The target is methylated-DNA-protein-cysteine methyltransferase related protein from Alteromonadales.

Target sequence: MVEKSKAFRIIDVVLRVPKGKVASYGQVADLAGLPGRARFVSRALKQSKHIRPDVSVPWHRIVNAQGKISFATGSDAFELQRQTLLAEGVEVINGRIAMKQYGWVPNLSDIMFDLSY

Starting antibody Fv, with heavy and light chains each numbered sequentially: VH: EVQLVESGGGLVQPGGSLRLSCAASGFDIDEDLMHWVRQAPGKGLEWVASIYLIADKTYYADSVKGRFTISADTSKNTAYLQMNSLRAEDTAVYYCARQEFLDPLGNGVFYWGQGTLVTVSS VL: DIQMTQSPSSLSASVGDRVTITCRASQSISKYFAWYQQKPGKAPKLLIYSATKLHSGVPSRFSGSRSGTDFTLTISSLQPEDFATYYCQQSYTGRLTFGEGTKVEIK

Structure prediction before any mutation:
């Protein structure tokens, strides 16, 4: 079996977060088989253009566990994430998303089967 | 404090081999992109190789492909450049550099070591 | 590969002069662009990142601007410590490219 890199596993999980939903960095790390490595998720998403230049990685759907956009308010990344989430029907209020309403709840059996590594 | 310290440079004959080290502190090399950049005497900066540990990818300039190998040891937080089949034109100061990505939009910062001299001469 | 055309290759200037150095990318690179200063025997020092942002500890007399694929480094009032070689750099791809450098010399 060919082992996928940490970054590829992370991006594969992120690509499955549907439009109109968000996931936390920790949730992505858990599903990528990297429990406790939420920092790696953040790093991989910042580098996503260099890791997977062939796809549009929806990094805007990833927020912290409290539903907060992690970029500084007023930064280019903050505004692009906020605007893109709003265009996808995700409410962003004071840089926060209601995780009860917009949090991604994947079908774990389907996800685990598809992400086998 | 981010620090990068190169070592392993020296005098070597054409066709010989040398291994450079870049000891990193203040960050983990498995989370960022590491580069080797060289500068021949009196010349400009030339990119040599990169290692993308988080993605298990390496990249090489055409001038060194097949002869140089970039690698890393995460337990020592150190990047390496194995240089084989050395030529006179490989004579240069070799710098290691860290590329830190601040966001997915291209904002990023580079950190440089002080360099190590490699002289290829008979 | 993305070519970075830097000009001039050298210039002579006096303390207090306004100095402008330009760099053109062969294709759009967004703001994956930096300016460096290098003194003999030293590693390159980052001056400007993301095309226009001043790196920490760099004097405010340095500024960067972008218009399309044209990038400009300006030193508003040249100081004695600014006599050095300056390089532009793109990082749009995983293969870095540098300009050929601009040597700024005392007149």
């Amino acid at each position: 079996m060919v082992e996928k890199s940490k970054a590829f596993r992370i991006i594969d999980v992120v690509l499955r977060v549907p439009k109109g939903k968000v996931a936390s960095y920790g949730q992505v790390a858990d599903l990528a088989g990297l429990p406790g490595r939420a920092r790696f998720v953040s790093r991989a998403l910042k580098q996503s253009k260099h890791i997977r230049p062939d796809v549009s990685v929806p990094w805007h759907r990833i927020v912290n566990a409290q539903g907060k956009i992690s970029f500084a308010t007023g930064s280019d990344a903050f505004e692009l994430q906020r605007q893109t989430l709003l265009a996808e029907g995700v409410e962003v209020i004071n840089g926060r998303i209601a995780m009860k309403q917009y949090g991604w709840v994947p079908n774990l059996s389907d996800i685990m089967f598809d992400l086998s590594y | 404090e981010v620090q990068l310290v190169e070592s392993g440079g020296g005098l070597v004959q054409p066709g010989g081999s040398l291994r450079l080290s870049c000891a990193a502190s203040g960050f983990d090399i498995d989370e960022d992109l590491m580069h080797w950049v060289r500068q021949a005497p009196g010349k400009g900066l030339e990119w040599v190789a990169s290692i993308y540990l988080i993605a298990d990818k390496t990249y090489y300039a055409d001038s060194v492909k097949g002869r140089f190998t970039i690698s890393a040891d995460t337990s020592k937080n150190t990047a390496y450049l194995q240089m084989n089949s050395l030529r006179a034109e490989d004579t240069a100061v070799y710098y290691c550099a860290r590329q830190e990505f601040l966001d997915p939009l291209g904002n990023g910062v580079f950190y440089w070591g002080q360099g190590t001299l490699v002289t290829v001469s008979s | 590969d993305i070519q970075m055309t830097q000009s001039p290759s050298s210039l002579s200037a006096s303390v207090g002069d306004r100095v402008t150095i330009t760099c053109r990318a062969s294709q759009s690179i967004s703001k994956y662009f930096a300016w460096y200063q290098q003194k003999p025997g030293k590693a390159p020092k980052l001056l400007i990142y993301s095309a226009t942002k001043l790196h920490s500890g760099v004097p405010s007399r340095f500024s960067g601007s972008r218009s399309g694929t044209d990038f400009t480094l300006t030193i508003s009032s040249l100081q004695p410590e600014d006599f050095a070689t300056y390089y532009c750099q793109q990082s749009y791809t995983g293969r870095l490219t540098f300009g050929e450098g601009t040597k700024v010399e005392i007149k």

All structures and outcomes here come from a structural model, so they are likely but untested predictions.

## Step 1: Heavy 52 and light 93

What happens with Y to K at heavy position 52 and T to S at light position 93? Heavy Y52 rests against target H50, which light T93 only grazes.

The variant is expected to be a weaker binder, so the starting sequence remains the working design. Heavy K52 makes only glancing contact with target Q47, H50 and I51, and light S93 still grazes H50. A flexible, charged chain may be a poor substitute for a packed ring on this lysine-rich helix.

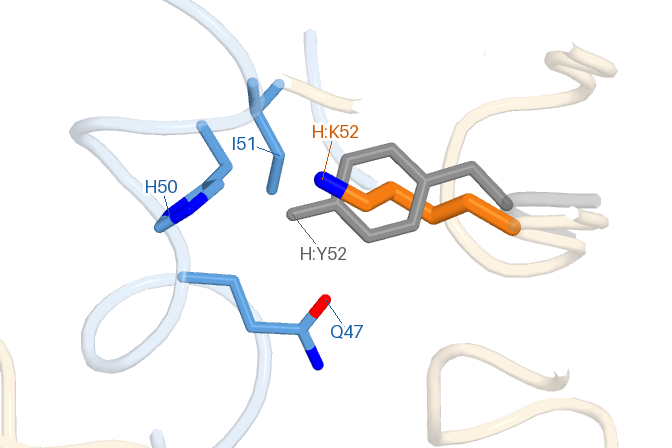
Y to K at heavy 52 beside target Q47, H50 and I51, with the old side chain gray, the new one orange and target residues blue. Each close-up shows one of several predicted models, with close polar atoms joined by dashes; the text follows the consensus of the predictions, so the two can differ.

## Step 2: Heavy 104 and light 93

How does the design fare with P to M at heavy position 104 and T to H at light position 93? Heavy P104 nestles against target K46, W59 and F71, while light T93 skims H50.

A much weaker binder is expected, and neither edit stays. Heavy M104 adds target L45, and light H93 brushes H50 and P53. However, heavy D103 loses target F71 and A77, and heavy L105 loses L80. Proline's rigid ring probably shapes CDR-H3 so that these neighbors reach the target.

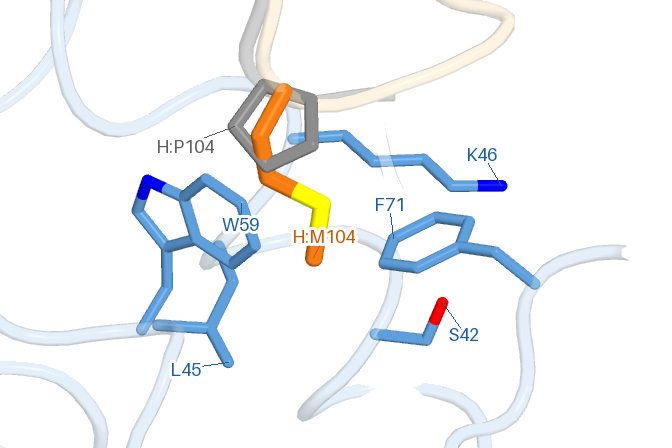
P to M at heavy 104, with target S42, L45, K46, W59 and F71.

## Step 3: Heavy 52 and 103

What follows from Y to F at heavy position 52 and D to T at heavy position 103? Y52 lies on target H50, and D103 on F71 and A77.

This pair is expected to give a weaker binder and is dropped. Heavy F52 contacts target Q47, H50 and I51, and heavy T103 keeps the same partners. The cost may lie elsewhere: heavy D28 loses its salt bridge to target R39, heavy E31 leaves F40, and heavy I54 loses its backbone hydrogen bond to A7.

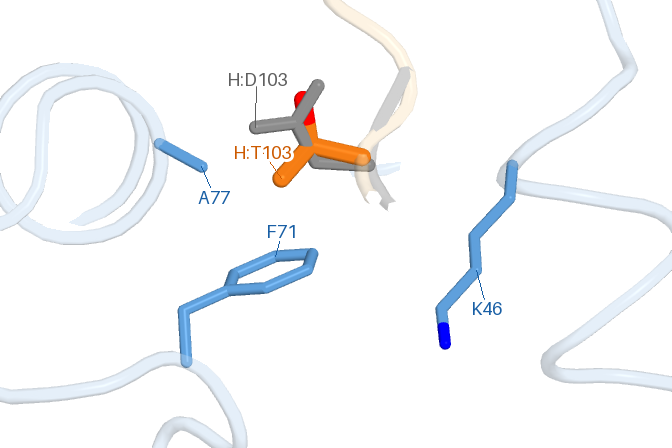
D to T at heavy 103, with target K46, F71 and A77.

## Step 4: Heavy 101 and light 32

What if F to L at heavy position 101 accompanies Y to L at light position 32? Heavy F101 lies across target K46, Q47 and H50, and light Y32 also meets H50.

The result is expected to be a stronger binder and becomes the working design. Heavy L101 keeps only target K46, and light L32 has no lasting contact. Heavy A55 now meets H50 and hydrogen-bonds to Q47 through its backbone, and heavy Y59 hydrogen-bonds to H50. Heavy E31 gives up F40 and Q47, and heavy I54 its bond to A7. Removing both rings may let CDR-H2 settle around H50, though neither edit can be credited alone.

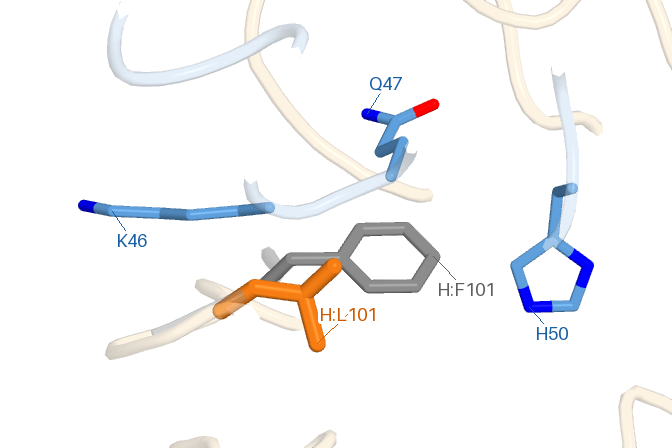
F to L at heavy 101, with target K46, Q47 and H50.

## Step 5: Heavy 55 and 101

What comes of A to L at heavy position 55 and L to A at heavy position 101? A55 touches target H50 and I51 and bonds to Q47, while L101 leans on K46.

The working design stays, because the variant is expected to be a weaker binder. Both new residues keep their packing partners, and heavy E31 regains Q47. But heavy L55 lacks the Q47 hydrogen bond, and heavy Y59 loses its bond to H50. Extra bulk at 55 may nudge CDR-H2 away from the helix.

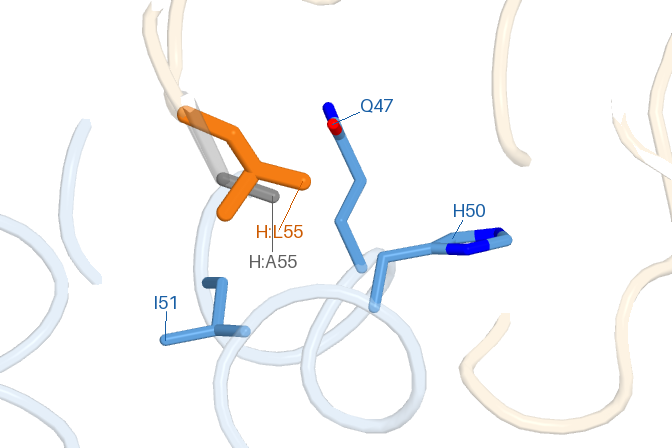
A to L at heavy 55, with target Q47, H50 and I51.

## Step 6: Heavy 57 and 104

How do K to H at heavy position 57 and P to Y at heavy position 104 play out? K57 just reaches target H50, and P104 now sits among L45, K46, W59 and F71.

Together they are expected to make a far weaker binder, and both are discarded. Heavy H57 has no stable partner. Heavy Y104 keeps proline's partners and adds hydrogen bonds to target Y25 and S42. These contacts do not explain the decline, which may reflect the loss of proline's backbone constraint.

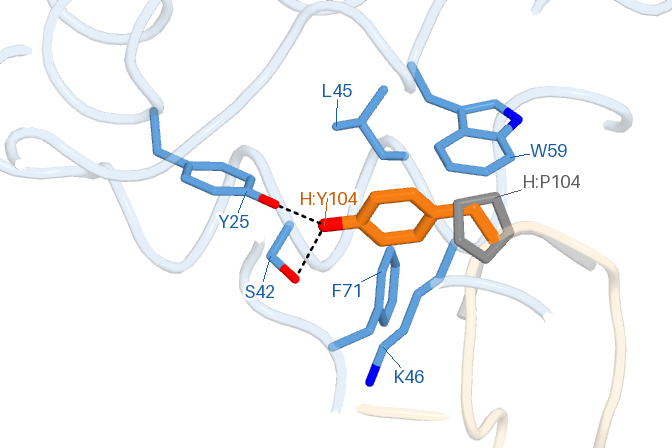
P to Y at heavy 104, with target Y25, S42, L45, K46, W59 and F71.

## Step 7: Heavy 32 and 104

What about D to W at heavy position 32 with P to D at heavy position 104? D32 brushes target Q47, and P104 occupies the L45, K46, W59 and F71 patch.

The expectation is a much weaker binder, leaving the working design unchanged. The model cannot place this variant reliably, so its contacts are unknown. A charge on a largely hydrophobic patch is plausibly costly, and the bulky tryptophan could also interfere.

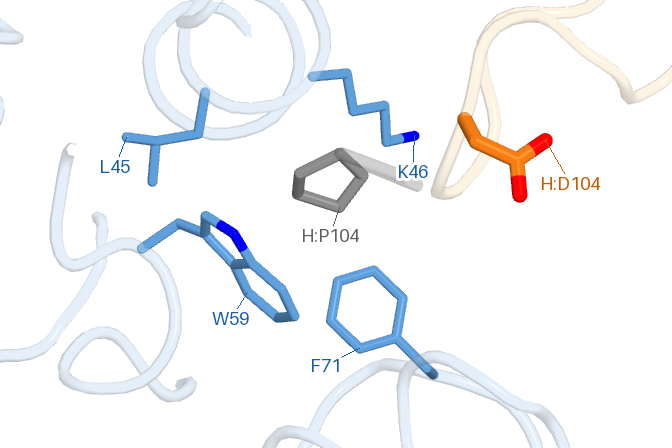
P to D at heavy 104, overlaid on the earlier design's pose, with target L45, K46, W59 and F71.

## Step 8: Heavy 33 and 52

What is the effect of L to F at heavy position 33 and Y to L at heavy position 52? L33 contacts target Q47, and Y52 contacts H50.

This version is expected to be a stronger binder, and both edits carry forward. Heavy F33 moves onto target H50, while heavy L52 covers Q47 and H50. Heavy E31 and L101 also engage Q47, although the hydrogen bonds from heavy A55 and Y59 disappear. Swapping the ring's position may give a snugger, uncharged fit around the histidine.

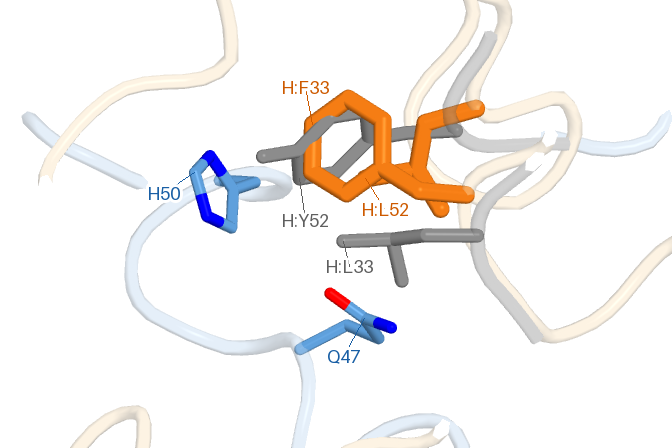
L to F at heavy 33 and Y to L at heavy 52, with target Q47 and H50.

## Step 9: Light 31 and 93

Where do K to N at light position 31 and T to S at light position 93 lead? K31 forms a salt bridge with target D76, and T93 has no consistent contact.

An equally strong binder is expected, roughly speaking, so the working design stands. Light N31 only skims D76, and light S93 stays clear of the target. The salt bridge seems to add little, perhaps because water competes for it.

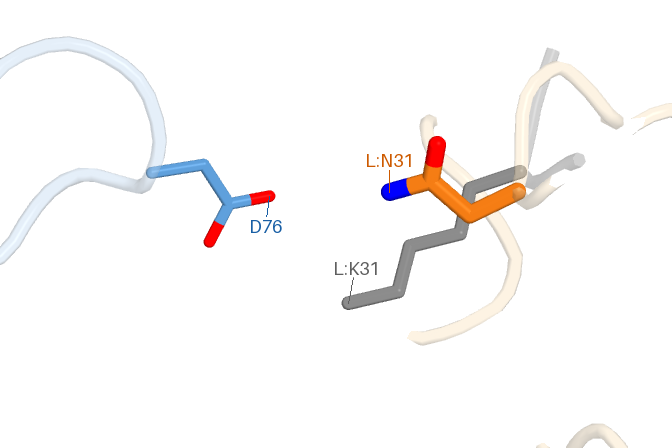
K to N at light 31, with target D76.

## Step 10: Heavy 102 and 104

What do L to W at heavy position 102 and P to Y at heavy position 104 bring? L102 grazes target K46 and F71, and P104 rests on those plus L45 and W59.

The variant is expected to be a weaker binder and is set aside. Heavy W102 remains marginal, while heavy Y104 keeps the patch and again bonds to target Y25 and S42. Backbone hydrogen bonds appear from heavy L101 to K46 and light Y92 to K49, but heavy E31 and L101 lose Q47. Added bonds apparently cannot replace proline's fit.

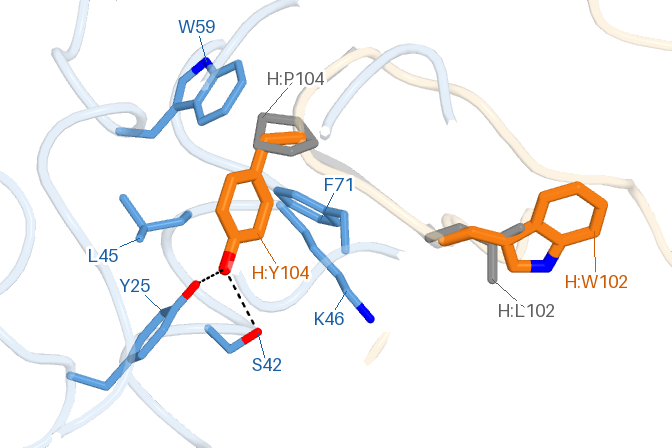
L to W at heavy 102 and P to Y at heavy 104, with target Y25, S42, L45, K46, W59 and F71.

## Step 11: Heavy 101 and light 33, 92 and 93

What results from L to S at heavy position 101, with F to L at position 33, Y to L at position 92 and T to S at position 93 of the light chain? Heavy L101 lies against target K46 and Q47, and the light residues make no regular contact.

A stronger binder is expected, and all four edits enter the working design. Heavy S101 hydrogen-bonds to the backbone of target K46. Light L92 brushes K49 and H50, light S93 brushes H50, and light L33 stays away. A small hydroxyl group may suit the exposed backbone, but the gain cannot be assigned to one edit.

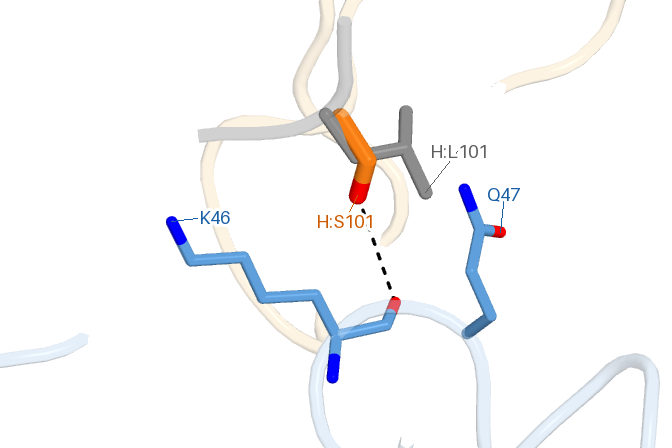
L to S at heavy 101, with target K46 and Q47.

## Step 12: Heavy 57 and light 92

How does K to L at heavy position 57 combine with L to V at light position 92? Heavy K57 skims target H50, and light L92 skims K49 and H50.

The variant is expected to be about as strong a binder and is not adopted. Heavy L57 settles on H50 and heavy I54 gains I51, while light V92 falls out of contact. These peripheral changes may be minor or may cancel.

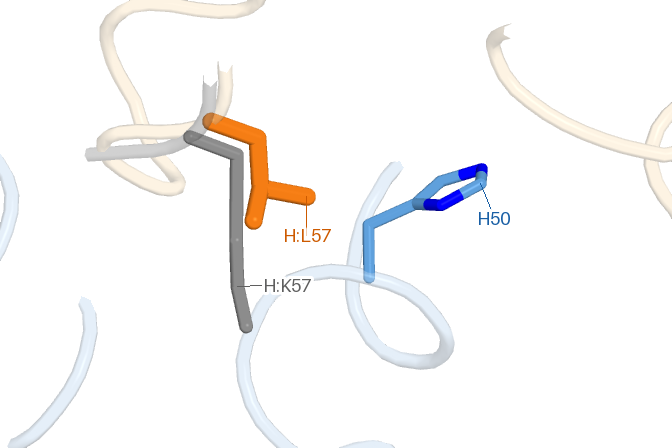
K to L at heavy 57, with target H50.

## Step 13: Heavy 102 and 107

What happens with L to F at heavy position 102 and N to H at heavy position 107? L102 lightly touches target K46 and F71, as N107 does D76.

Neither a stronger nor a weaker binder is expected, so the working design holds. Heavy F102 still only grazes the target. Heavy H107 hydrogen-bonds to D76, and heavy S101 switches its bond from K46 to Q47. As in step 9, a polar link to D76 seems worth little.

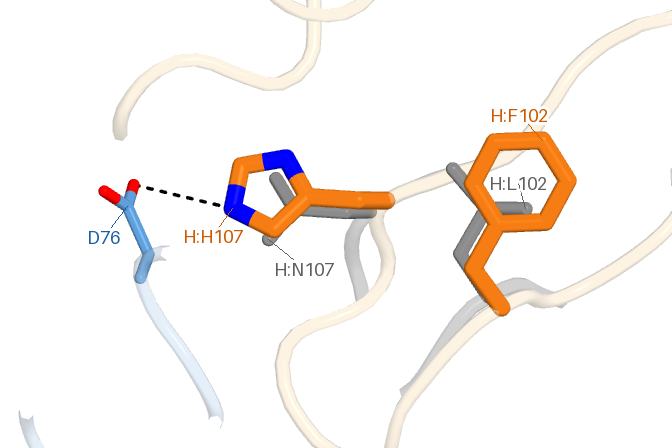
L to F at heavy 102 and N to H at heavy 107, with target D76.

## Step 14: Heavy 55 and light 93

What follows from A to Q at heavy position 55 and S to D at light position 93? Heavy A55 tucks against target H50 and I51, and light S93 brushes H50.

This design is expected to be a weaker binder, and the edits are dropped. Heavy Q55 keeps I51 but trades packing on H50 for a hydrogen bond to its backbone, while light D93 stays marginal. As with leucine, position 55 may lack room, though the new light-chain charge could contribute.

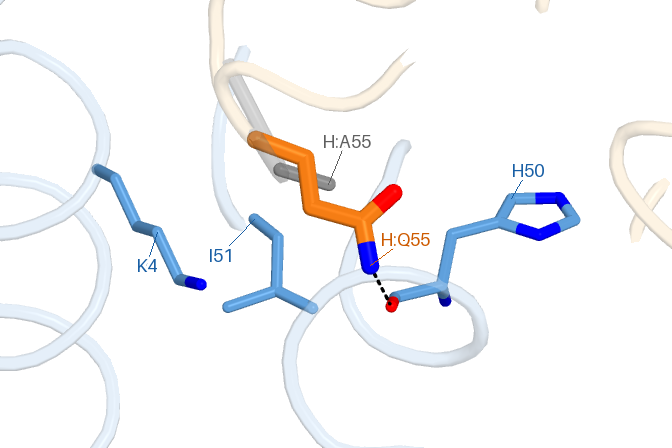
A to Q at heavy 55, with target K4, H50 and I51.

## The resulting design

The best design combines steps 4, 8 and 11. It is expected to be a much stronger binder than the start, and its interface is modelled with confidence.

Its sequence: VH: EVQLVESGGGLVQPGGSLRLSCAASGFDIDEDFMHWVRQAPGKGLEWVASILLIADKTYYADSVKGRFTISADTSKNTAYLQMNSLRAEDTAVYYCARQESLDPLGNGVFYWGQGTLVTVSS VL: DIQMTQSPSSLSASVGDRVTITCRASQSISKLLAWYQQKPGKAPKLLIYSATKLHSGVPSRFSGSRSGTDFTLTISSLQPEDFATYYCQQSLSGRLTFGEGTKVEIK

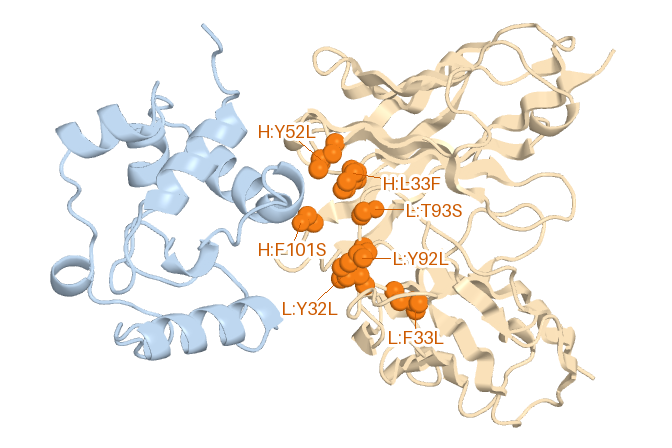
The whole final complex, with the target pale blue, the binder pale orange and side chains that differ from the start as orange spheres.

The predictions favor two main contact areas. In the first, heavy D103, P104 and L105 cover the largely hydrophobic surface around target L45, W59, F71, A77 and L80. Proline is preferred at 104, since every variant with M, Y or D there is expected to be a weaker binder, though each carries another edit.

Along the target helix from F40 to I51, the predictions favor uncharged packing from heavy F33, L52 and I54, a small A55, and a small hydrogen-bond donor at heavy 101 beside K46. Heavy E31 supplies an acidic partner for target R43. Light K31 and K53 pair with target D76, but the K31 bridge appears dispensable.

The predictions discourage replacing heavy P104, enlarging heavy A55, putting lysine at heavy 52, and crowding target H50 with rings at both heavy 101 and light 32. Here, close fit appears to matter more than extra hydrogen bonds.